# A nanobody against protein-L-isoaspartate O-methyltransferase

The target was protein-L-isoaspartate O-methyltransferase from Acetobacteraceae.

Target sequence: MDEDERPMNFADARKWMVDGQIRPNKVTDLRISNAMLELPRHLFVPPAQAPRAHADEDVPLGNGRVLMQPMMQARLVQLAEVREGESVLILGAGTGYLAALIARLGARVTAVENDASLIALGRKALAETSVAPGTLQLVEGVLAEGGPAGTTYDVIVIEGEVQFIPTAVSDRLAEGGRLVAVCRKPGRAGAAVLGRRAGGTFSVTEVFDCTTAPLPGFTPEPSFAL

Starting nanobody, numbered sequentially along the chain: QVQLQESGGGLVQPGGSLRLSCAASGRISSSDLMSWFRQAPGKEREFVATAYGSRRFTFYADSVQGRFTVSRDNAKNTVYLQMNSLKPEDTAVYYCAILIKLGRSSSEIYWGQGTQVTVSS

In silico complex, binder last:
Amino acid sequence: MDEDERPMNFADARKWMVDGQIRPNKVTDLRISNAMLELPRHLFVPPAQAPRAHADEDVPLGNGRVLMQPMMQARLVQLAEVREGESVLILGAGTGYLAALIARLGARVTAVENDASLIALGRKALAETSVAPGTLQLVEGVLAEGGPAGTTYDVIVIEGEVQFIPTAVSDRLAEGGRLVAVCRKPGRAGAAVLGRRAGGTFSVTEVFDCTTAPLPGFTPEPSFAL
Amino acid sequence: QVQLQESGGGLVQPGGSLRLSCAASGRISSSDLMSWFRQAPGKEREFVATAYGSRRFTFYADSVQGRFTVSRDNAKNTVYLQMNSLKPEDTAVYYCAILIKLGRSSSEIYWGQGTQVTVSS
Repeated sequence: MDEDERPMNFADARKWMVDGQIRPNKVTDLRISNAMLELPRHLFVPPAQAPRAHADEDVPLGNGRVLMQPMMQARLVQLAEVREGESVLILGAGTGYLAALIARLGARVTAVENDASLIALGRKALAETSVAPGTLQLVEGVLAEGGPAGTTYDVIVIEGEVQFIPTAVSDRLAEGGRLVAVCRKPGRAGAAVLGRRAGGTFSVTEVFDCTTAPLPGFTPEPSFAL
Repeated sequence: QVQLQESGGGLVQPGGSLRLSCAASGRISSSDLMSWFRQAPGKEREFVATAYGSRRFTFYADSVQGRFTVSRDNAKNTVYLQMNSLKPEDTAVYYCAILIKLGRSSSEIYWGQGTQVTVSS
């Protein structure tokens, strides 16, 4: 039996996550680290996964989906440079943890998820979470279609690893807007990317190495087989 | 395939103690999580405690911290739950679980059949 054990509860785990993963890894926006100290991350995973919700790794949610590693979520949000009052689209929101984080930065968040079981878990978690009324919508939809029709966003987050950014998604980015995603082309290392719209042109820059689980619906269909 | 065998449940008065054990058979590594969950009548199954085999952490739900102690014997593939200062709200079926992570996005969980703990005067 282990003799020297460190008993922790979920509040202890959030502090260790922020102090051990977030602050040391160049997350300087205090709004992000403060939100991560307060949000009950363990509620945003299946109950069986709660003991590893704060670990320095992706957390399985079922059906090949994950809650992304805490440090990677924090760095992606910081890269997006979210400002108070901005509209934010999240594609592949899972259970809505990242959506709640971004809403606490003062943004108006539309979070799209196609997996009904993840949406149900997320709605339950959000009901126990202090997020200002009207700042966050978790909606069921097709991820690669770019959210509710007829709307553009100041920030778009693709929350999972994708092989490409569909035009249907990038067309939803407002002028001066930013898109962040994890991109992995076949045979290449994954990277966090920053997309920008300026002068009507959408362009993408790789920023840092980043890998996570694939997000369904963002793989180009084969042109043909047999 | 992992099989779990729980023991140690029973009836106890408030303020009393019980010790649960759960022996696992099959392939278990020190990096797999051995955990306790509980389910009271009419409620959802909730996390209680976990022991990491390769780390010196124990992890507890807020409602049991300070009263319950989880420990793990890697040589016997056995996890224990010492429950002290028991309260009527601790009444539940207690389940052992083993969480095996297979990859970045996949895992397996194995459940025991459960052992009843009843705290009543």

Every structure and binding outcome here was predicted by computer, and none was measured.

## CDR3 and CDR1 beside target Gln49 to Pro60

The first mutant carried Ser107→Thr in the nanobody's CDR3, where serine hydrogen-bonded to target Gln49 and touched Pro60. It scored far below the starting design. The complex could not be placed reliably, so no contacts explain the drop, though a branched side chain may fit poorly here.

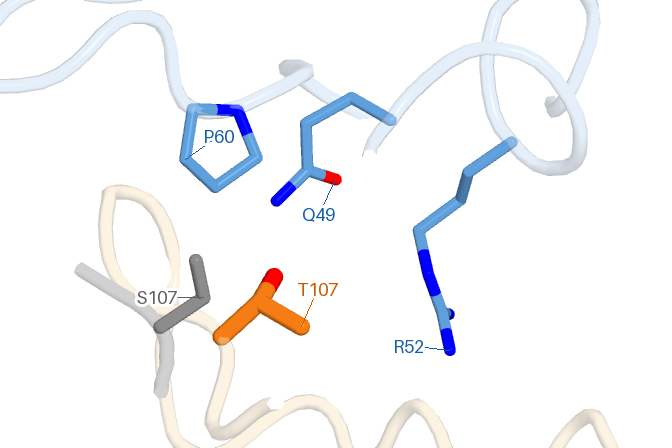
Ser107→Thr near target Gln49, Arg52 and Pro60, with the old side chain gray, the new one orange and the target blue. The close-ups each come from a single predicted structure, whose polar contacts are dashed; the text counts only contacts that most of the models share.

Next came Leu33→Ile in CDR1, where leucine rested against target Arg52. The substitution was computed to be unfavorable. Isoleucine reached both Pro51 and Arg52, but binder residues 56 to 58 lost their contacts with target Arg6, including backbone hydrogen bonds. In this setting, the distant loss may have outweighed the local gain.

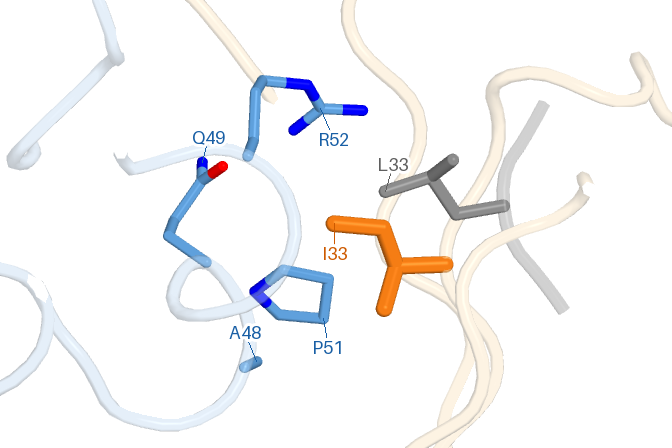
Leu33→Ile with target Ala48, Gln49, Pro51 and Arg52.

Arg104→Leu replaced a CDR3 residue that formed a salt bridge with target Asp58 and lay along Thr211 to Ala213. This mutant was inferior by the score. Leucine still touched Asp58, Thr212 and Ala213, but it could not pair with the aspartate's charge, which was probably the main cost.

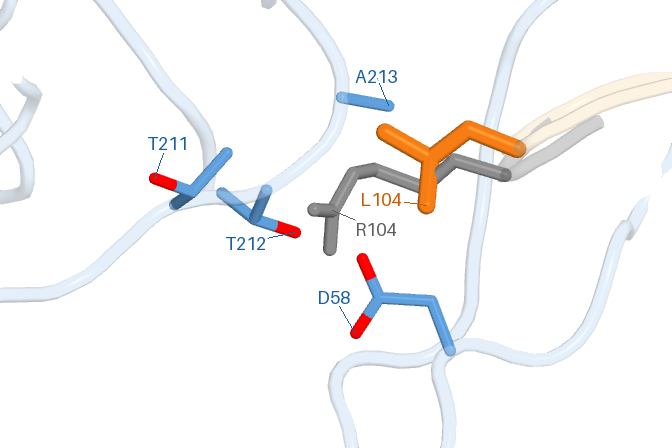
Arg104→Leu with target Asp58 and Thr211 to Ala213.

## CDR2 and the CDR3 loop

In CDR2, Phe59→Met exchanged a ring that touched target Met8, Asn9, Phe10, Ala13 and Pro51. The mutant scored above the start and became the best design so far. Methionine kept only Phe10, and binder Thr58 lost its contacts with Glu5 and Arg6, while binder Arg104 gained a hydrogen bond to the Thr211 backbone. A flexible side chain may have let the nanobody settle better, but the contacts alone do not explain the gain.

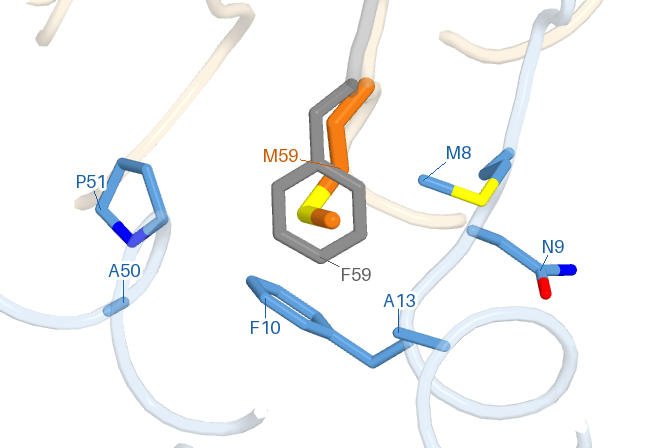
Phe59→Met with target Met8, Asn9, Phe10, Ala13 and Pro51.

Tyr52→Ala removed a CDR2 side chain that hydrogen-bonded to the backbone of target Pro51. It scored below the best design so far. Alanine made no lasting contact, suggesting that tyrosine's reach and hydroxyl mattered.

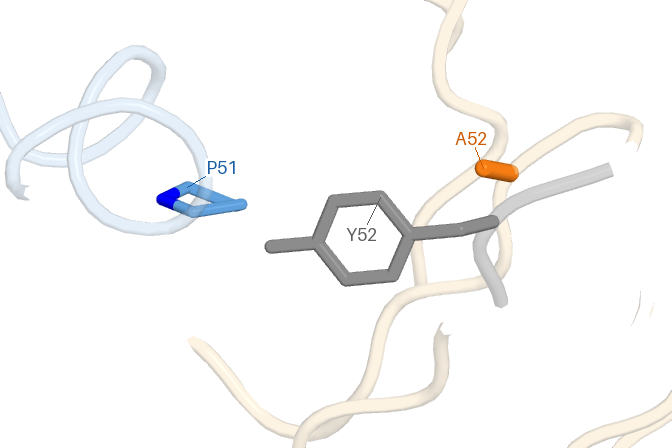
Tyr52→Ala with target Pro51.

With Ser105→Asn, the change fell on a CDR3 serine lying against target Gly64. The result was computed to be unfavorable. Asparagine added Ala213, while binder Lys101 lost its close packing with Glu57. A polar amide may be a poor partner for the nonpolar alanine.

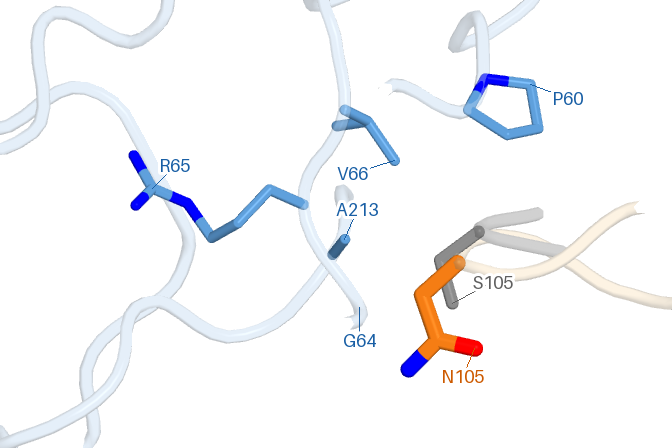
Ser105→Asn with target Pro60, Gly64, Arg65, Val66 and Ala213.

Arg55→Lys altered a CDR2 residue that only grazed target Asp4. The score was essentially unchanged, and arginine stayed. Lysine found no consistent partner, and with the charge preserved at so peripheral a position, there was probably little to lose.

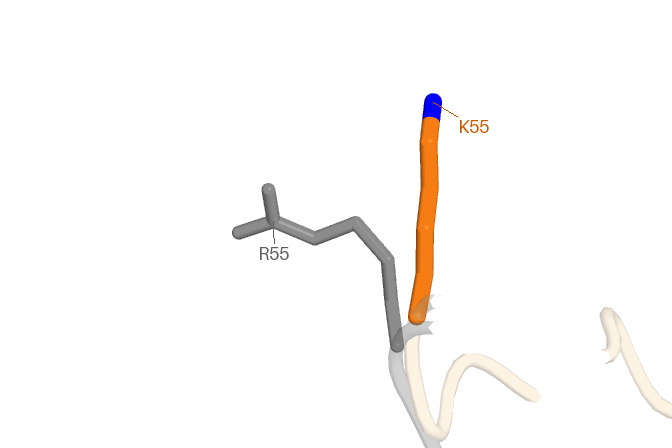
Arg55→Lys, with no target residue close enough to draw.

Another CDR2 mutant carried Thr58→Met, where the binder's backbone hydrogen-bonded to that of target Met8. It scored about level with the best design so far and was not kept. Methionine retained that bond, added a backbone bond to Arg6 and touched Glu5. Because this pairing uses main-chain atoms, the side chain may matter little.

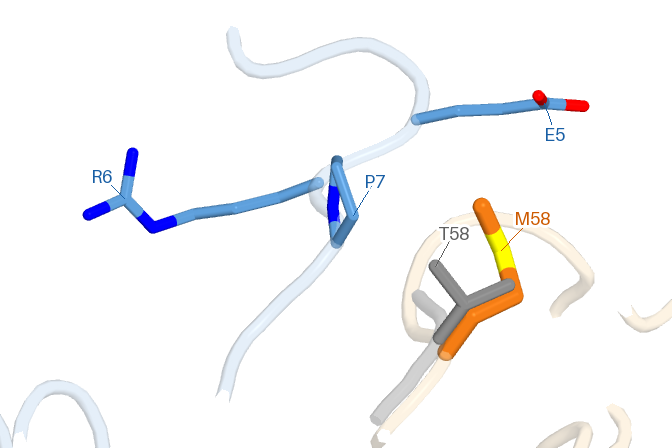
Thr58→Met with target Glu5, Arg6 and Pro7.

## The CDR1 and CDR3 surface

Leu33→Phe put a ring where CDR1's leucine now touched both target Pro51 and Arg52. By the score, it was inferior. Phenylalanine kept both partners and binder Met59 gained Pro51, but framework Phe37 lost target Pro47. The bulkier ring may have shifted the surrounding surfaces.

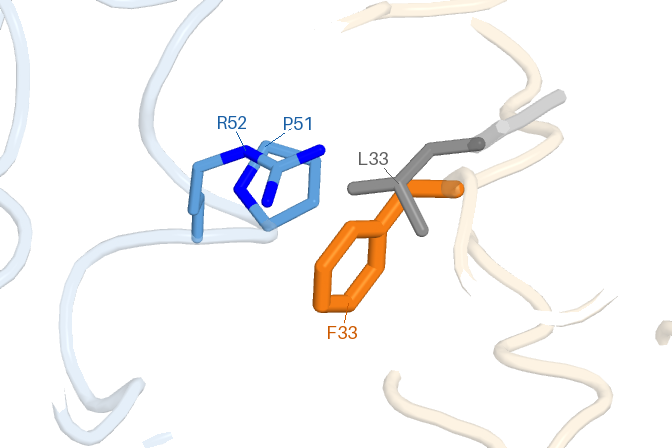
Leu33→Phe with target Pro51 and Arg52.

Ile109→Lys introduced a charge where CDR3 leaned on target Ala48. The mutant scored below the best design so far. Lysine hardly reached the alanine, and a new salt bridge between binder Arg56 and target Asp2 did not make up the difference. This small nonpolar patch probably prefers a hydrophobic partner.

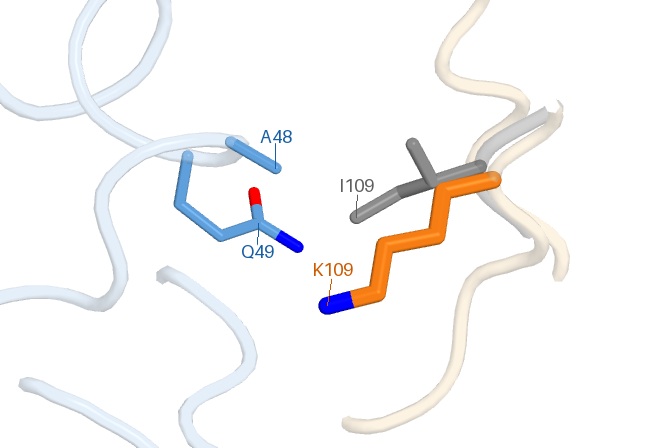
Ile109→Lys with target Ala48 and Gln49.

Ser107→Val returned to the serine that hydrogen-bonded to target Gln49. This substitution was computed to be unfavorable. Valine touched Pro60 but had no hydroxyl for the bond, and binder Leu99 lost target Arg52. Threonine had a hydroxyl and also scored poorly, so the branching common to both may be part of the problem.

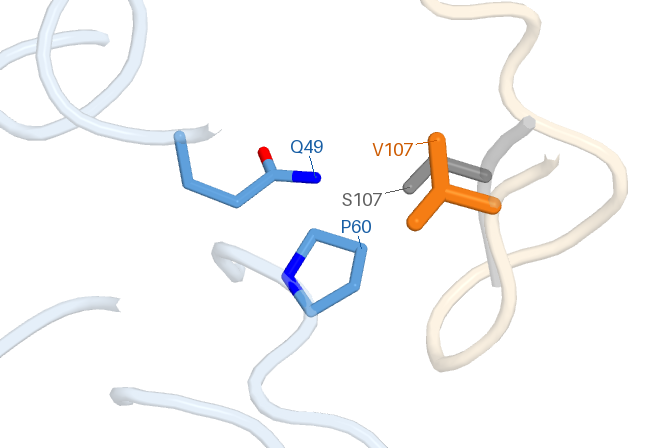
Ser107→Val with target Gln49 and Pro60.

Leu33→Ile was then tested with Met59 present, replacing the leucine against target Pro51 and Arg52. This time it was superior by the score and was carried forward. Isoleucine kept both contacts, binder Tyr52 gained packing against Pro51, and binder Thr58 recovered its backbone bond to Arg6. Only position 59 distinguished this mutant from the earlier Ile33 mutant. The two positions therefore appear coupled, perhaps because both lie near Pro51.

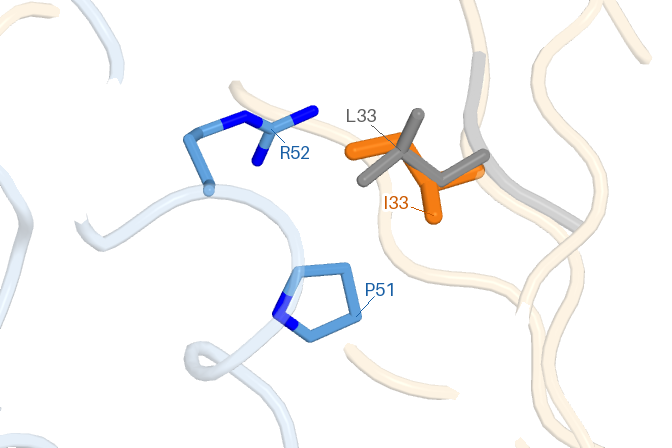
Leu33→Ile with target Pro51 and Arg52.

Ser105→Phe placed a large side chain at the CDR3 position that touched target Gly64. Scoring above its parent, this mutant became the best design so far. The ring reached Asp58, Val66, Thr212 and Ala213, although binder Lys101 lost packing with Glu57 and Pro60 and a hydrogen bond to the Asp58 backbone. Phenylalanine probably covered a partly nonpolar surface that serine and asparagine were too small or too polar to use.

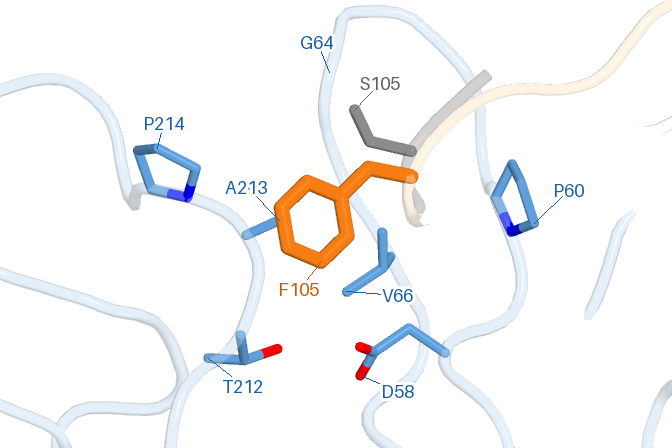
Ser105→Phe with target Asp58, Pro60, Gly64, Val66 and Thr212 to Pro214.

## CDR2 between Pro51 and the target's N-terminus

Tyr52→Trp enlarged the binder residue that both rested on target Pro51 and hydrogen-bonded to its backbone. The change was computed to be unfavorable. Tryptophan touched Arg52 instead, binder Arg55 lost Glu5, and binder Arg56 and Thr58 lost their backbone bonds to Arg6. Like alanine, it gave up the Pro51 bond, suggesting that tyrosine's particular geometry mattered more than bulk.

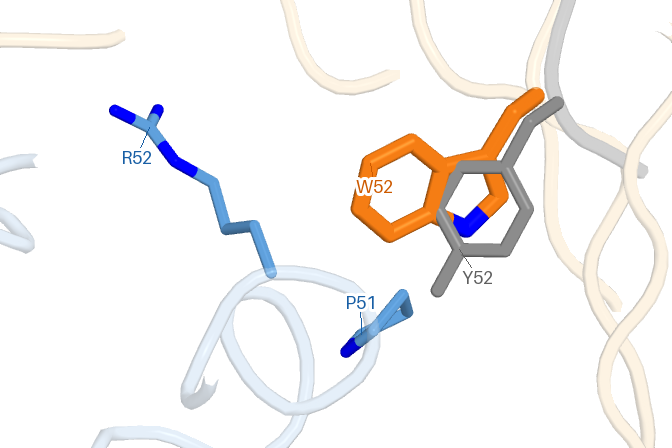
Tyr52→Trp with target Pro51 and Arg52.

Arg56→Trp changed a CDR2 residue whose backbone hydrogen-bonded to that of target Arg6. The score hardly moved, and arginine was retained. The bond survived, although binder Arg55 lost Glu5. As at position 58, the main chain seemed to do the work.

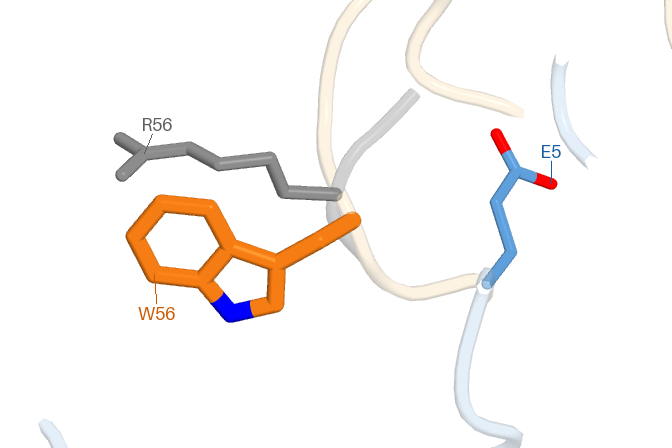
Arg56→Trp with target Glu5.

## What this target wants from a binder

The best design overall combined Leu33→Ile, Phe59→Met and Ser105→Phe. It scored far above the start, and its interface was predicted with confidence.

Final sequence: QVQLQESGGGLVQPGGSLRLSCAASGRISSSDIMSWFRQAPGKEREFVATAYGSRRFTMYADSVQGRFTVSRDNAKNTVYLQMNSLKPEDTAVYYCAILIKLGRFSSEIYWGQGTQVTVSS

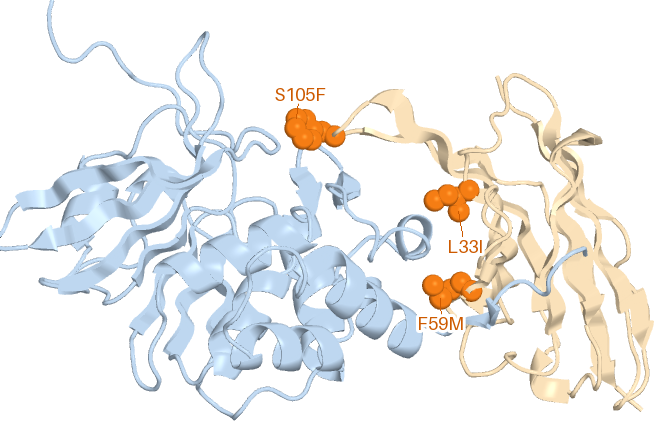
The final complex, with the target pale blue, the binder pale orange and the side chains that differ from the start as orange spheres.

The predictions favor a CDR2 backbone that pairs with target Arg6 and Met8, with some freedom of side chain at binder positions 55, 56 and 58. They favor flexible, hydrophobic Met59 against target Phe10 and, once it is present, Ile33 against Pro51, alongside the hydrogen bond from binder Tyr52.

In CDR3, they favor positively charged Arg104 opposite target Asp58, aromatic Phe105 over Val66 and Ala213, small polar Ser107 at Gln49, and hydrophobic Ile109 on Ala48. Binder Phe37, Phe47 and Tyr60 and the salt bridges from Glu44 to target Lys124 and from Lys101 to target Glu57 also supported the modelled interface, but were never varied.

The predictions argue against branching at binder position 107, a ring at 33, an amide at 105, lysine at 109, losing the charge at 104, and shrinking or enlarging Tyr52. They also caution against judging a substitution by its added contacts alone, since its computed effect could depend on the rest of the nanobody.